# Nanobody variants against a viral Rep endonuclease domain

A histidine, whose ring can both pack and hydrogen-bond, marks a loop on the target: the endonuclease domain of the replication-associated protein (Rep) of Mungbean yellow mosaic virus.

Target: AINAKNYFLTYPRCPLTKEDVLEQLLALSTPVNKKFIRVCRELHEDGEPHLHVLLQFEGKLQTKNERFFDLVSPTRSTHYHPNIQAAKSASDVKSYMDKDGDVLDHGSF

Starting nanobody: QLQLVESGGGLVQAGGSMRLSCAASRNTADASLGWHRQAPGKQRELVAKIFRGYTLYADSVKGRFTISRDNTKNTVYLQMNSLKVEDTAVYYCAANEYNSDYTYWGQGTQVTVSS

Predicted complex (target, then binder):
């Protein structure tokens, strides 16, 4: 289980749009308010799309359900399960995500 | 094996309302659930989908239909308001679980909207 204010999520081989990802994460009920969300979409070197998310909460969130941040396809039966990490430095992760320019932000960092 | 049983269909006048229910044979809290419909001579189409707090609707039903779920009863609902003759179809409950491309389907319930 992770107990952190800042989460870095990686959805490998996930073709969802940044807007789809943001909508689903905003709809997710969390016991601590969401403060900031950055969604970055990038292509892996083999052409497979990957999605990265920096998700910042107003306080620490403890995650016990490994599927808590799963996303679904709006058109297919597929569920997308992310690698979940606590972000040691949220500002460093945010800056790293800036380099590709393909980002969508919600809320205030 | 997950079984889905629809209920609540029938005959209703245009402009009326109807609520469909779909009972699942086991816990579906981590599944995505949905309603599809198939009118005579047409392909089956997605009507609404729900996954946790996320809901999605076909454009043709937005603002008129509402999908909801009760996890304590393993039941998903479709509230249909302002019904139109075009909504006449067999409505099917569907479920998709983690790590599977397999879709579980109910047997369907007929909804007929008369003018």
């Amino acid at each position: 289980a992770i107990n952190a204010k800042n989460y870095f999520l990686t959805y490998p081989r996930c073709p969802l749009t940044k807007e789809d990802v943001l909508e689903q994460l905003l709809a997710l009920s969390t016991p601590v308010n969401k403060k900031f969300i950055r969604v970055c979409r990038e292509l892996h070197e083999d052409g497979e799309p990957h999605l990265h998310v920096l998700l910042q909460f107003e306080g620490k969130l403890q995650t016990k359900n490994e599927r808590f941040f799963d996303l679904v396809s709006p058109t297919r039966s597929t569920h997308y399960h992310p690698n979940i990490q606590a972000a040691k430095s949220a500002s460093d992760v945010k800056s790293y995500m800036d380099k590709d320019g393909d980002v969508l932000d919600h809320g205030s960092f | 094996q997950l079984q889905l049983v629809e209920s609540g269909g029938g005959l209703v006048q245009a402009g009326g309302s109807m609520r469909l229910s779909c009972a699942a044979s086991r816990n579906t809290a981590d599944a995505s659930l949905g309603w599809h419909r198939q009118a005579p001579g047409k392909q089956r189409e997605l009507v609404a989908k729900i996954f946790r707090g996320y809901t999605l609707y076909a454009d043709s039903v937005k603002g008129r239909f509402t999908i909801s779920r009760d996890n304590t009863k393993n039941t998903v609902y479709l509230q249909m308001n302002s019904l139109k003759v075009e909504d006449t179809a067999v409505y099917y409950c569907a479920a998709n679980e983690y790590n599977s491309d397999y879709t579980y389907w109910g047997q369907g319930t007929q909804v007929t909207v008369s003018s």

That histidine is H79. Numbering is sequential along each chain rather than by an antibody scheme, and residues are the binder's unless marked as the target's. All structures and binding effects here come from computation, not experiment.

## Round 1

Q: R52 in CDR2 lies against target F68 and hydrogen-bonds to the backbone of target R67 and F68. S100 in CDR3 grazes target S77. What's the verdict on R52L with S100Q?

A: Unfavourable, with far weaker predicted binding, so the start remains the current lead. No reliable pose emerges. Leucine's side chain cannot hydrogen-bond, a plausible cause, though neither substitution is tested alone.

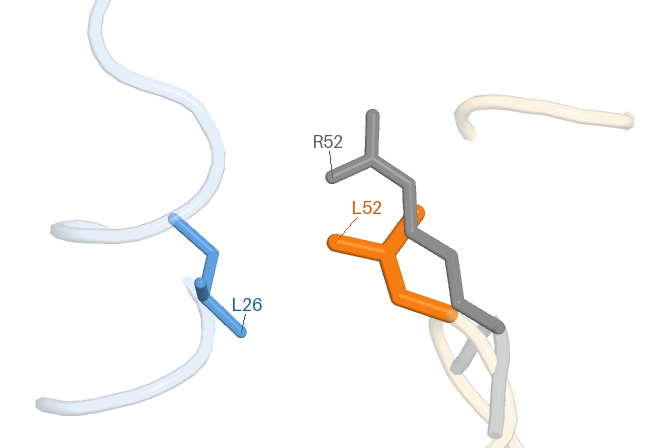
R52L near target L26, with the old binder overlaid on the new pose (old side chain gray, new orange, target blue). The close-ups each come from a single predicted structure, whose polar contacts are dashed; a bond that most other predictions lack is treated as absent in the text.

## Round 2

Q: E97 in CDR3 only brushes target H79. How does E97D compare with the current lead?

A: It matches it closely in predicted affinity and is not kept. D97 still brushes the histidine, while F51 loses target D70 and N96 its backbone bond to target H79, apparently at little cost.

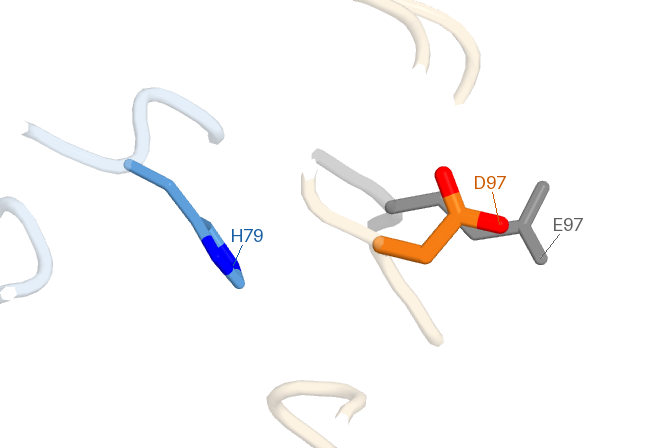
E97D beside target H79.

## Round 3

Q: L56 in CDR2 rests on target P74, and Y102 in CDR3 has no steady partner. What follows from L56A with Y102W?

A: Slightly stronger predicted engagement, and both carry forward. A56 still meets target P74, and W102 reaches target S77. Framework L46 gains target T75, Y54 gains target P74, and N96 bonds to the backbone of target S77. The larger ring, the smaller side chain or both may improve the fit.

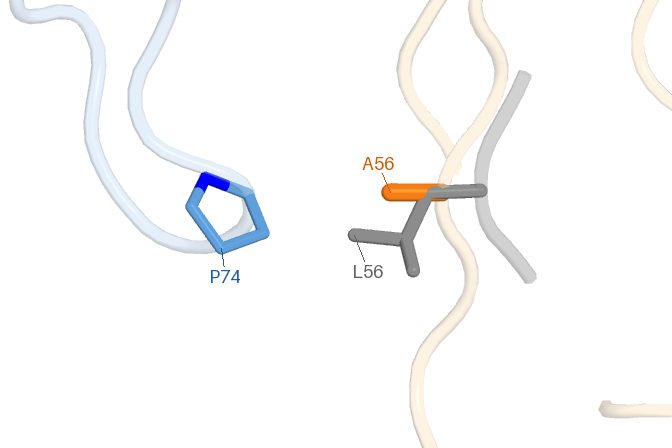
L56A beside target P74.

## Round 4

Q: N99 in CDR3 skims target S77 and T78. Suppose N99G is introduced: what happens to binding?

A: It is predicted to weaken slightly, so N99 stays. G99 skims target S77 and H79. R52 gains target L28 but loses its bond to target R67, and N96 stops packing against target S77. Glycine may loosen the loop in this setting.

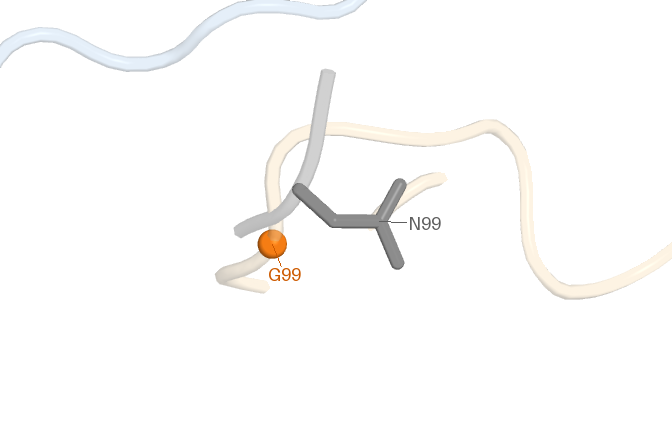
Close-up of N99G.

## Round 5

Q: In CDR1, D30 grazes target N65 and H79, and S32 hydrogen-bonds to that histidine. N99 skims target S77 and T78, and W102 rests on that serine. Is D30R, S32L, N99G and W102Y together better, worse or the same?

A: Far worse in the prediction, without a dependable pose, and none is kept. Losing the polar group at 32 may contribute.

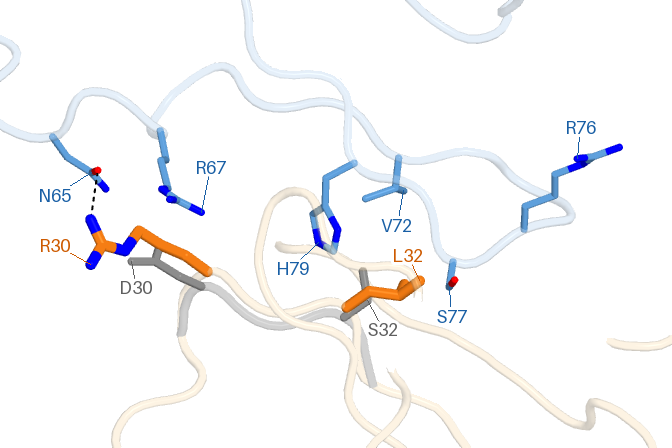
S32L and D30R near target N65, R67, S77 and H79.

## Round 6

Q: S32 hydrogen-bonds to target H79. Could you say whether S32D is favourable?

A: Yes, predicted binding improves, and S32D joins the current lead. D32 packs against target H79 without the former hydrogen bond. A carboxylate may complement the histidine electrostatically, particularly if the ring is protonated.

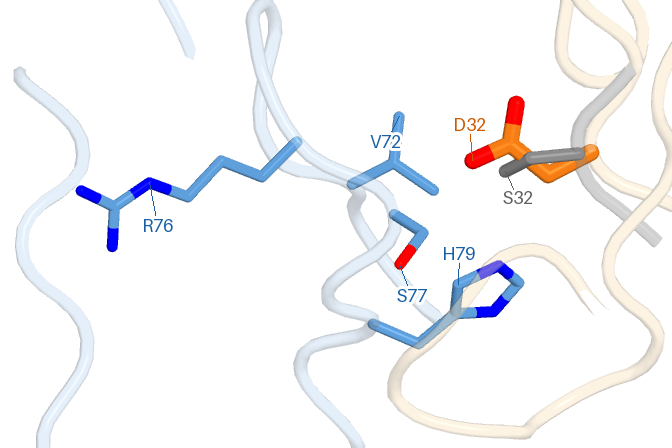
S32D among target V72, R76, S77 and H79.

## Round 7

Q: In CDR2, F51 covers target D70, V72 and H79, and T55 grazes target E23. N96 and W102 rest on target S77, with N96 also bonding to its backbone. What's the verdict on F51S, T55Y, N96S and W102H?

A: Unfavourable: predicted binding is far weaker, no convincing pose forms, and the set is dropped. Removing the ring of F51 is a likely but unproven cause.

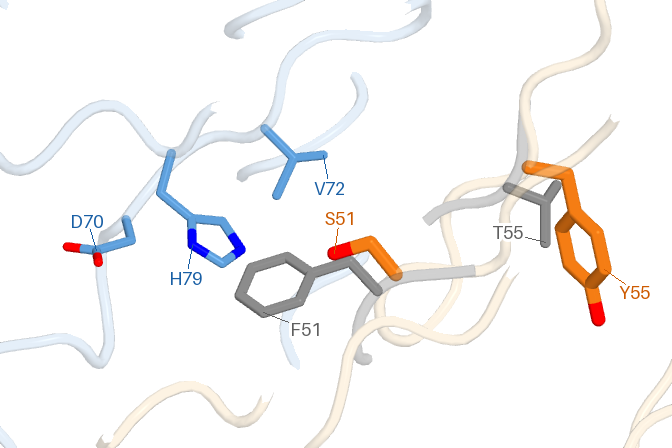
F51S and T55Y with target D70, V72 and H79.

## Round 8

Q: E97 now has no steady target contact. How does E97D compare in this background?

A: It falls short in predicted affinity, so E97 stays. D97 also lacks a partner, and R52 loses its bond to target R67. The contacts do not clearly explain why a previously neutral substitution now hurts.

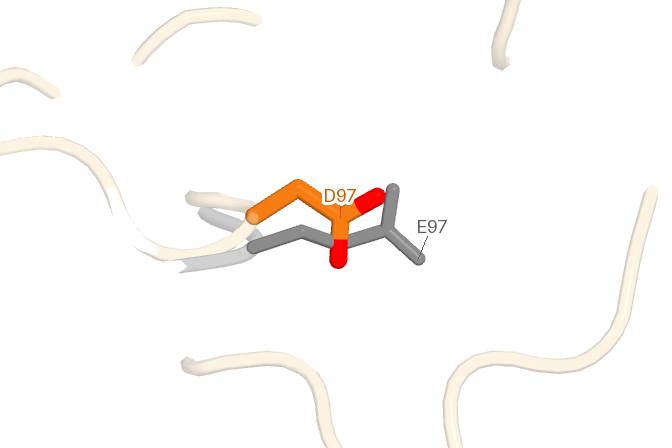
Close-up of E97D.

## Round 9

Q: D30 brushes target N65, F51 covers target D70, V72 and H79, and N96 and the S100 backbone hydrogen-bond to target S77. What follows from D30N, F51Y, N96I and S100D?

A: Far weaker predicted engagement, with no trustworthy pose, so none is retained. Like round 7, this alters both 51 and 96, suggesting that at least one is sensitive.

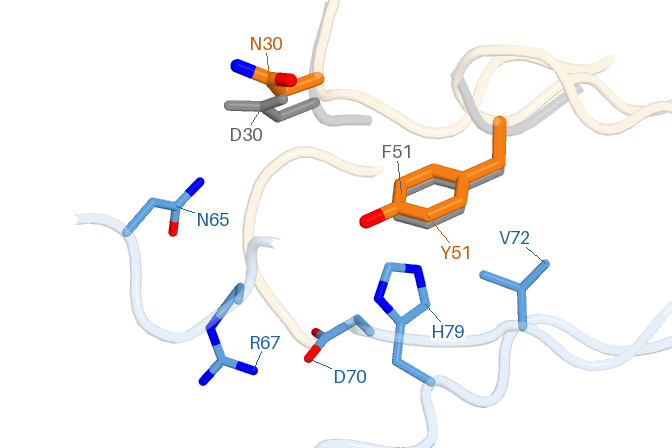
F51Y and D30N near target N65, D70, V72 and H79.

## Round 10

Q: T28 in CDR1 has no steady partner, and N99 skims target S77 and H79. The D101 backbone bonds to target S77, where W102 also rests. Suppose T28I, N99G, D101G and W102Y are introduced: what happens?

A: Binding is expected to weaken slightly, and the current lead stands. None of the new residues holds a target contact, and N96 and S100 lose their bonds to target S77. New packing by Y98 against target H79 and H81 may partly compensate.

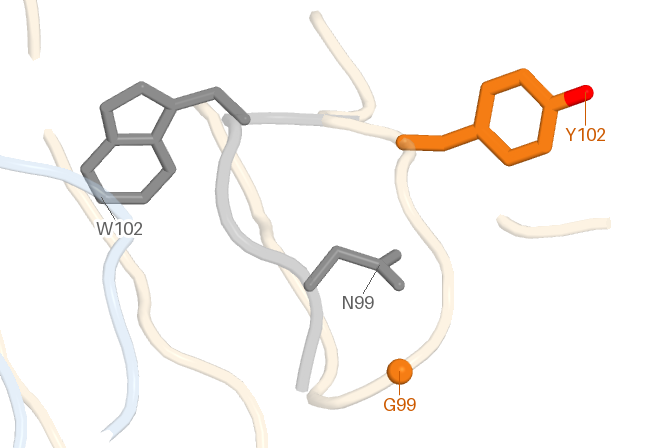
W102Y and N99G, with the old binder overlaid on the new pose.

## Round 11

Q: N96 and the S100 backbone both bond to target S77. Is N96G with S100D better, worse or the same?

A: About the same in the prediction, and not adopted. G96 only grazes target S77, while D100 keeps the backbone bond. D32 gains hydrogen bonds to target S77 and H79, perhaps offsetting those lost by N96, by D101 and between R52 and target R67.

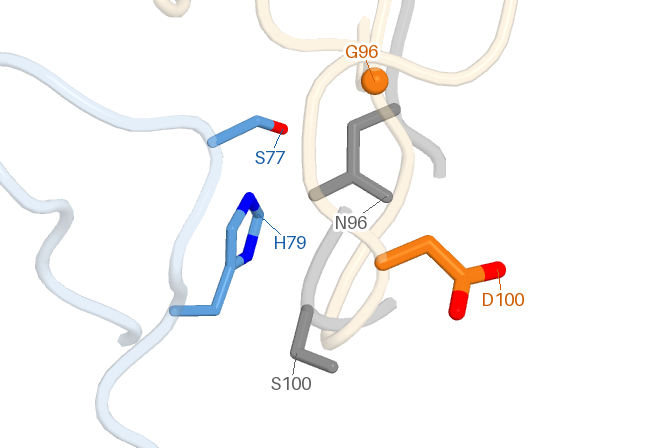
N96G and S100D beside target S77 and H79.

## Round 12

Q: D32 lies against target H79, R52 holds target R67 and F68, N99 skims target S77 and H79, and W102 rests on that serine. Are D32L, R52G, N99G and W102Y favourable together?

A: No, predicted binding is far weaker, no credible pose remains, and all are discarded. Changes at 32 and 52 both remove charged interface residues and may share the blame.

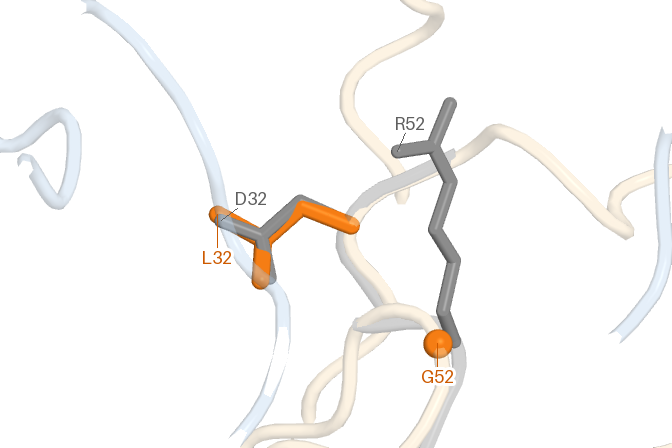
R52G and D32L, with the old binder overlaid on the new pose.

## Round 13

Q: N99 lightly touches target S77 and H79, and the S100 backbone bonds to that serine. What's the verdict on N99G with S100D?

A: Neutral: predicted binding hardly changes, and neither is kept. Both positions retain their contacts, plausibly because these depend little on side chains. R52 loses its bond to target R67, so that loss alone seems insufficient to explain rounds 4 and 8.

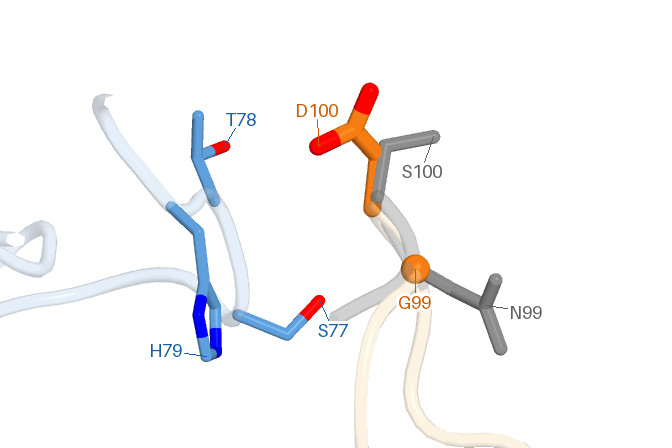
S100D and N99G near target S77, T78 and H79.

## Round 14

Q: N96 packs against target S77 and, like S100, hydrogen-bonds to it. How does N96T with S100D compare with the current lead?

A: It is a close match in predicted affinity and is not carried forward. T96 keeps the packing without the bond, and D100 preserves its backbone bond. The asparagine's hydrogen bond appears dispensable.

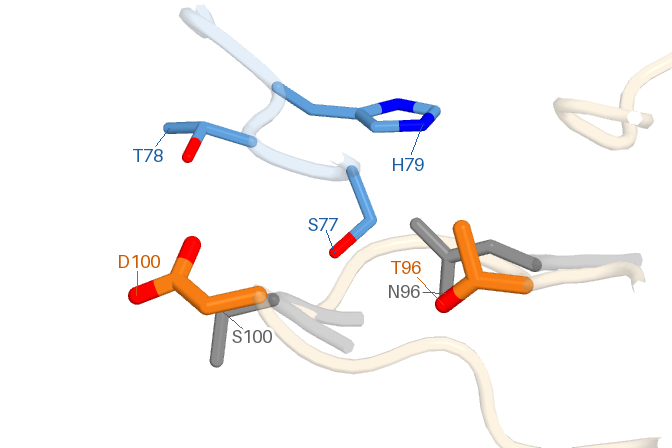
N96T and S100D near target S77, T78 and H79.

## Round 15

Q: T28 and CDR3's T103 lack steady partners, N96 bonds to target S77, and N99 skims target S77 and H79. What follows from T28I, N96T, N99G and T103E?

A: Stronger predicted engagement, and all four enter the current lead. G99 bonds backbone to backbone with target H79, and D32 also gains a bond to it. T96 grazes target S77 and H79, while I28 and E103 remain unpartnered. F51 leaves the histidine, and D101 loses its bond to target S77. Glycine may let the loop settle differently in this combination, but no single substitution can take the credit.

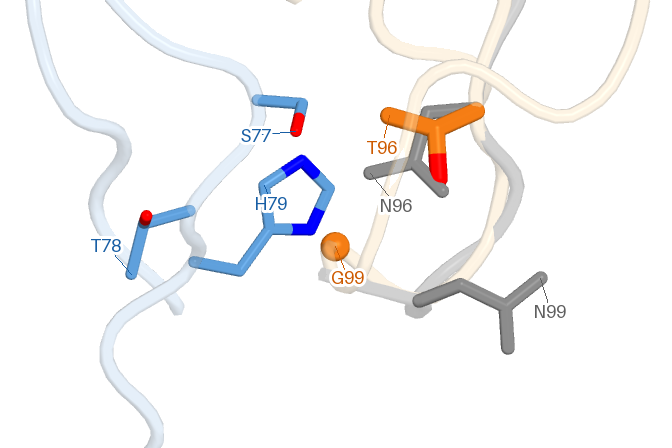
N99G and N96T near target S77, T78 and H79.

## Round 16

Q: T55 brushes target E23, and T96 grazes target S77 and H79. Could you say whether T55H with T96K is favourable?

A: No, predicted binding is far weaker, and both are rejected. H55 has no steady contact, while K96 packs against target S77 and bonds to its backbone and to target H79. F51 regains the histidine and D101 bonds to the serine. However, packing is lost between D32 and target H79, R52 and target F68, and Y54 and target E23. The larger residues may shift the binder away from more valuable contacts.

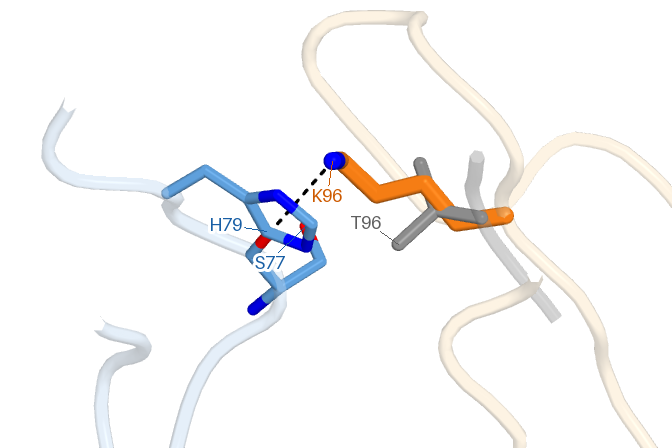
T96K beside target S77 and H79.

## What the predictions favour

The best variant is that of round 15, predicted to bind far better than the start. It carries T28I, S32D, L56A, N96T, N99G, Y102W and T103E.

Final sequence: QLQLVESGGGLVQAGGSMRLSCAASRNIADADLGWHRQAPGKQRELVAKIFRGYTAYADSVKGRFTISRDNTKNTVYLQMNSLKVEDTAVYYCAATEYGSDWEYWGQGTQVTVSS

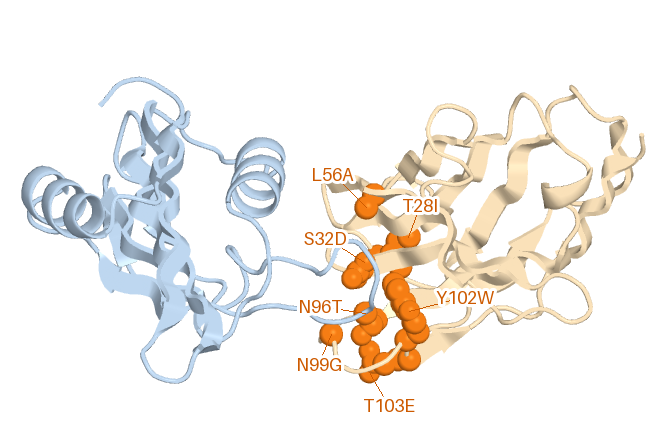
The final complex, with the target pale blue, the binder pale orange and side chains that differ from the start as orange spheres.

The predictions favour a binder that follows the target loop from V72 to H79. Aspartate at 32, facing target H79, is the only gain shown by a lone substitution. In CDR3, the backbones of G99 and S100 bond to target H79 and S77 respectively, the broad ring of W102 rests on that serine, and Y98 lies against target R67. Glycine at 99 depends on context, being slightly unfavourable alone.

CDR2 supplies long hydrogen-bond donors and aromatic rings. K49 bonds to the backbone of target S73 and R76, and R52 to that of target F68. F51 and Y54 cover target V72, with Y54 extending to target E23 and Q24. Alanine at 56 suffices against target P74, and framework L46 meets target T75.

The predictions argue against replacing F51 or R52, placing leucine at 32, or pairing a bulky residue at 55 with lysine at 96, although each warning comes from combined substitutions.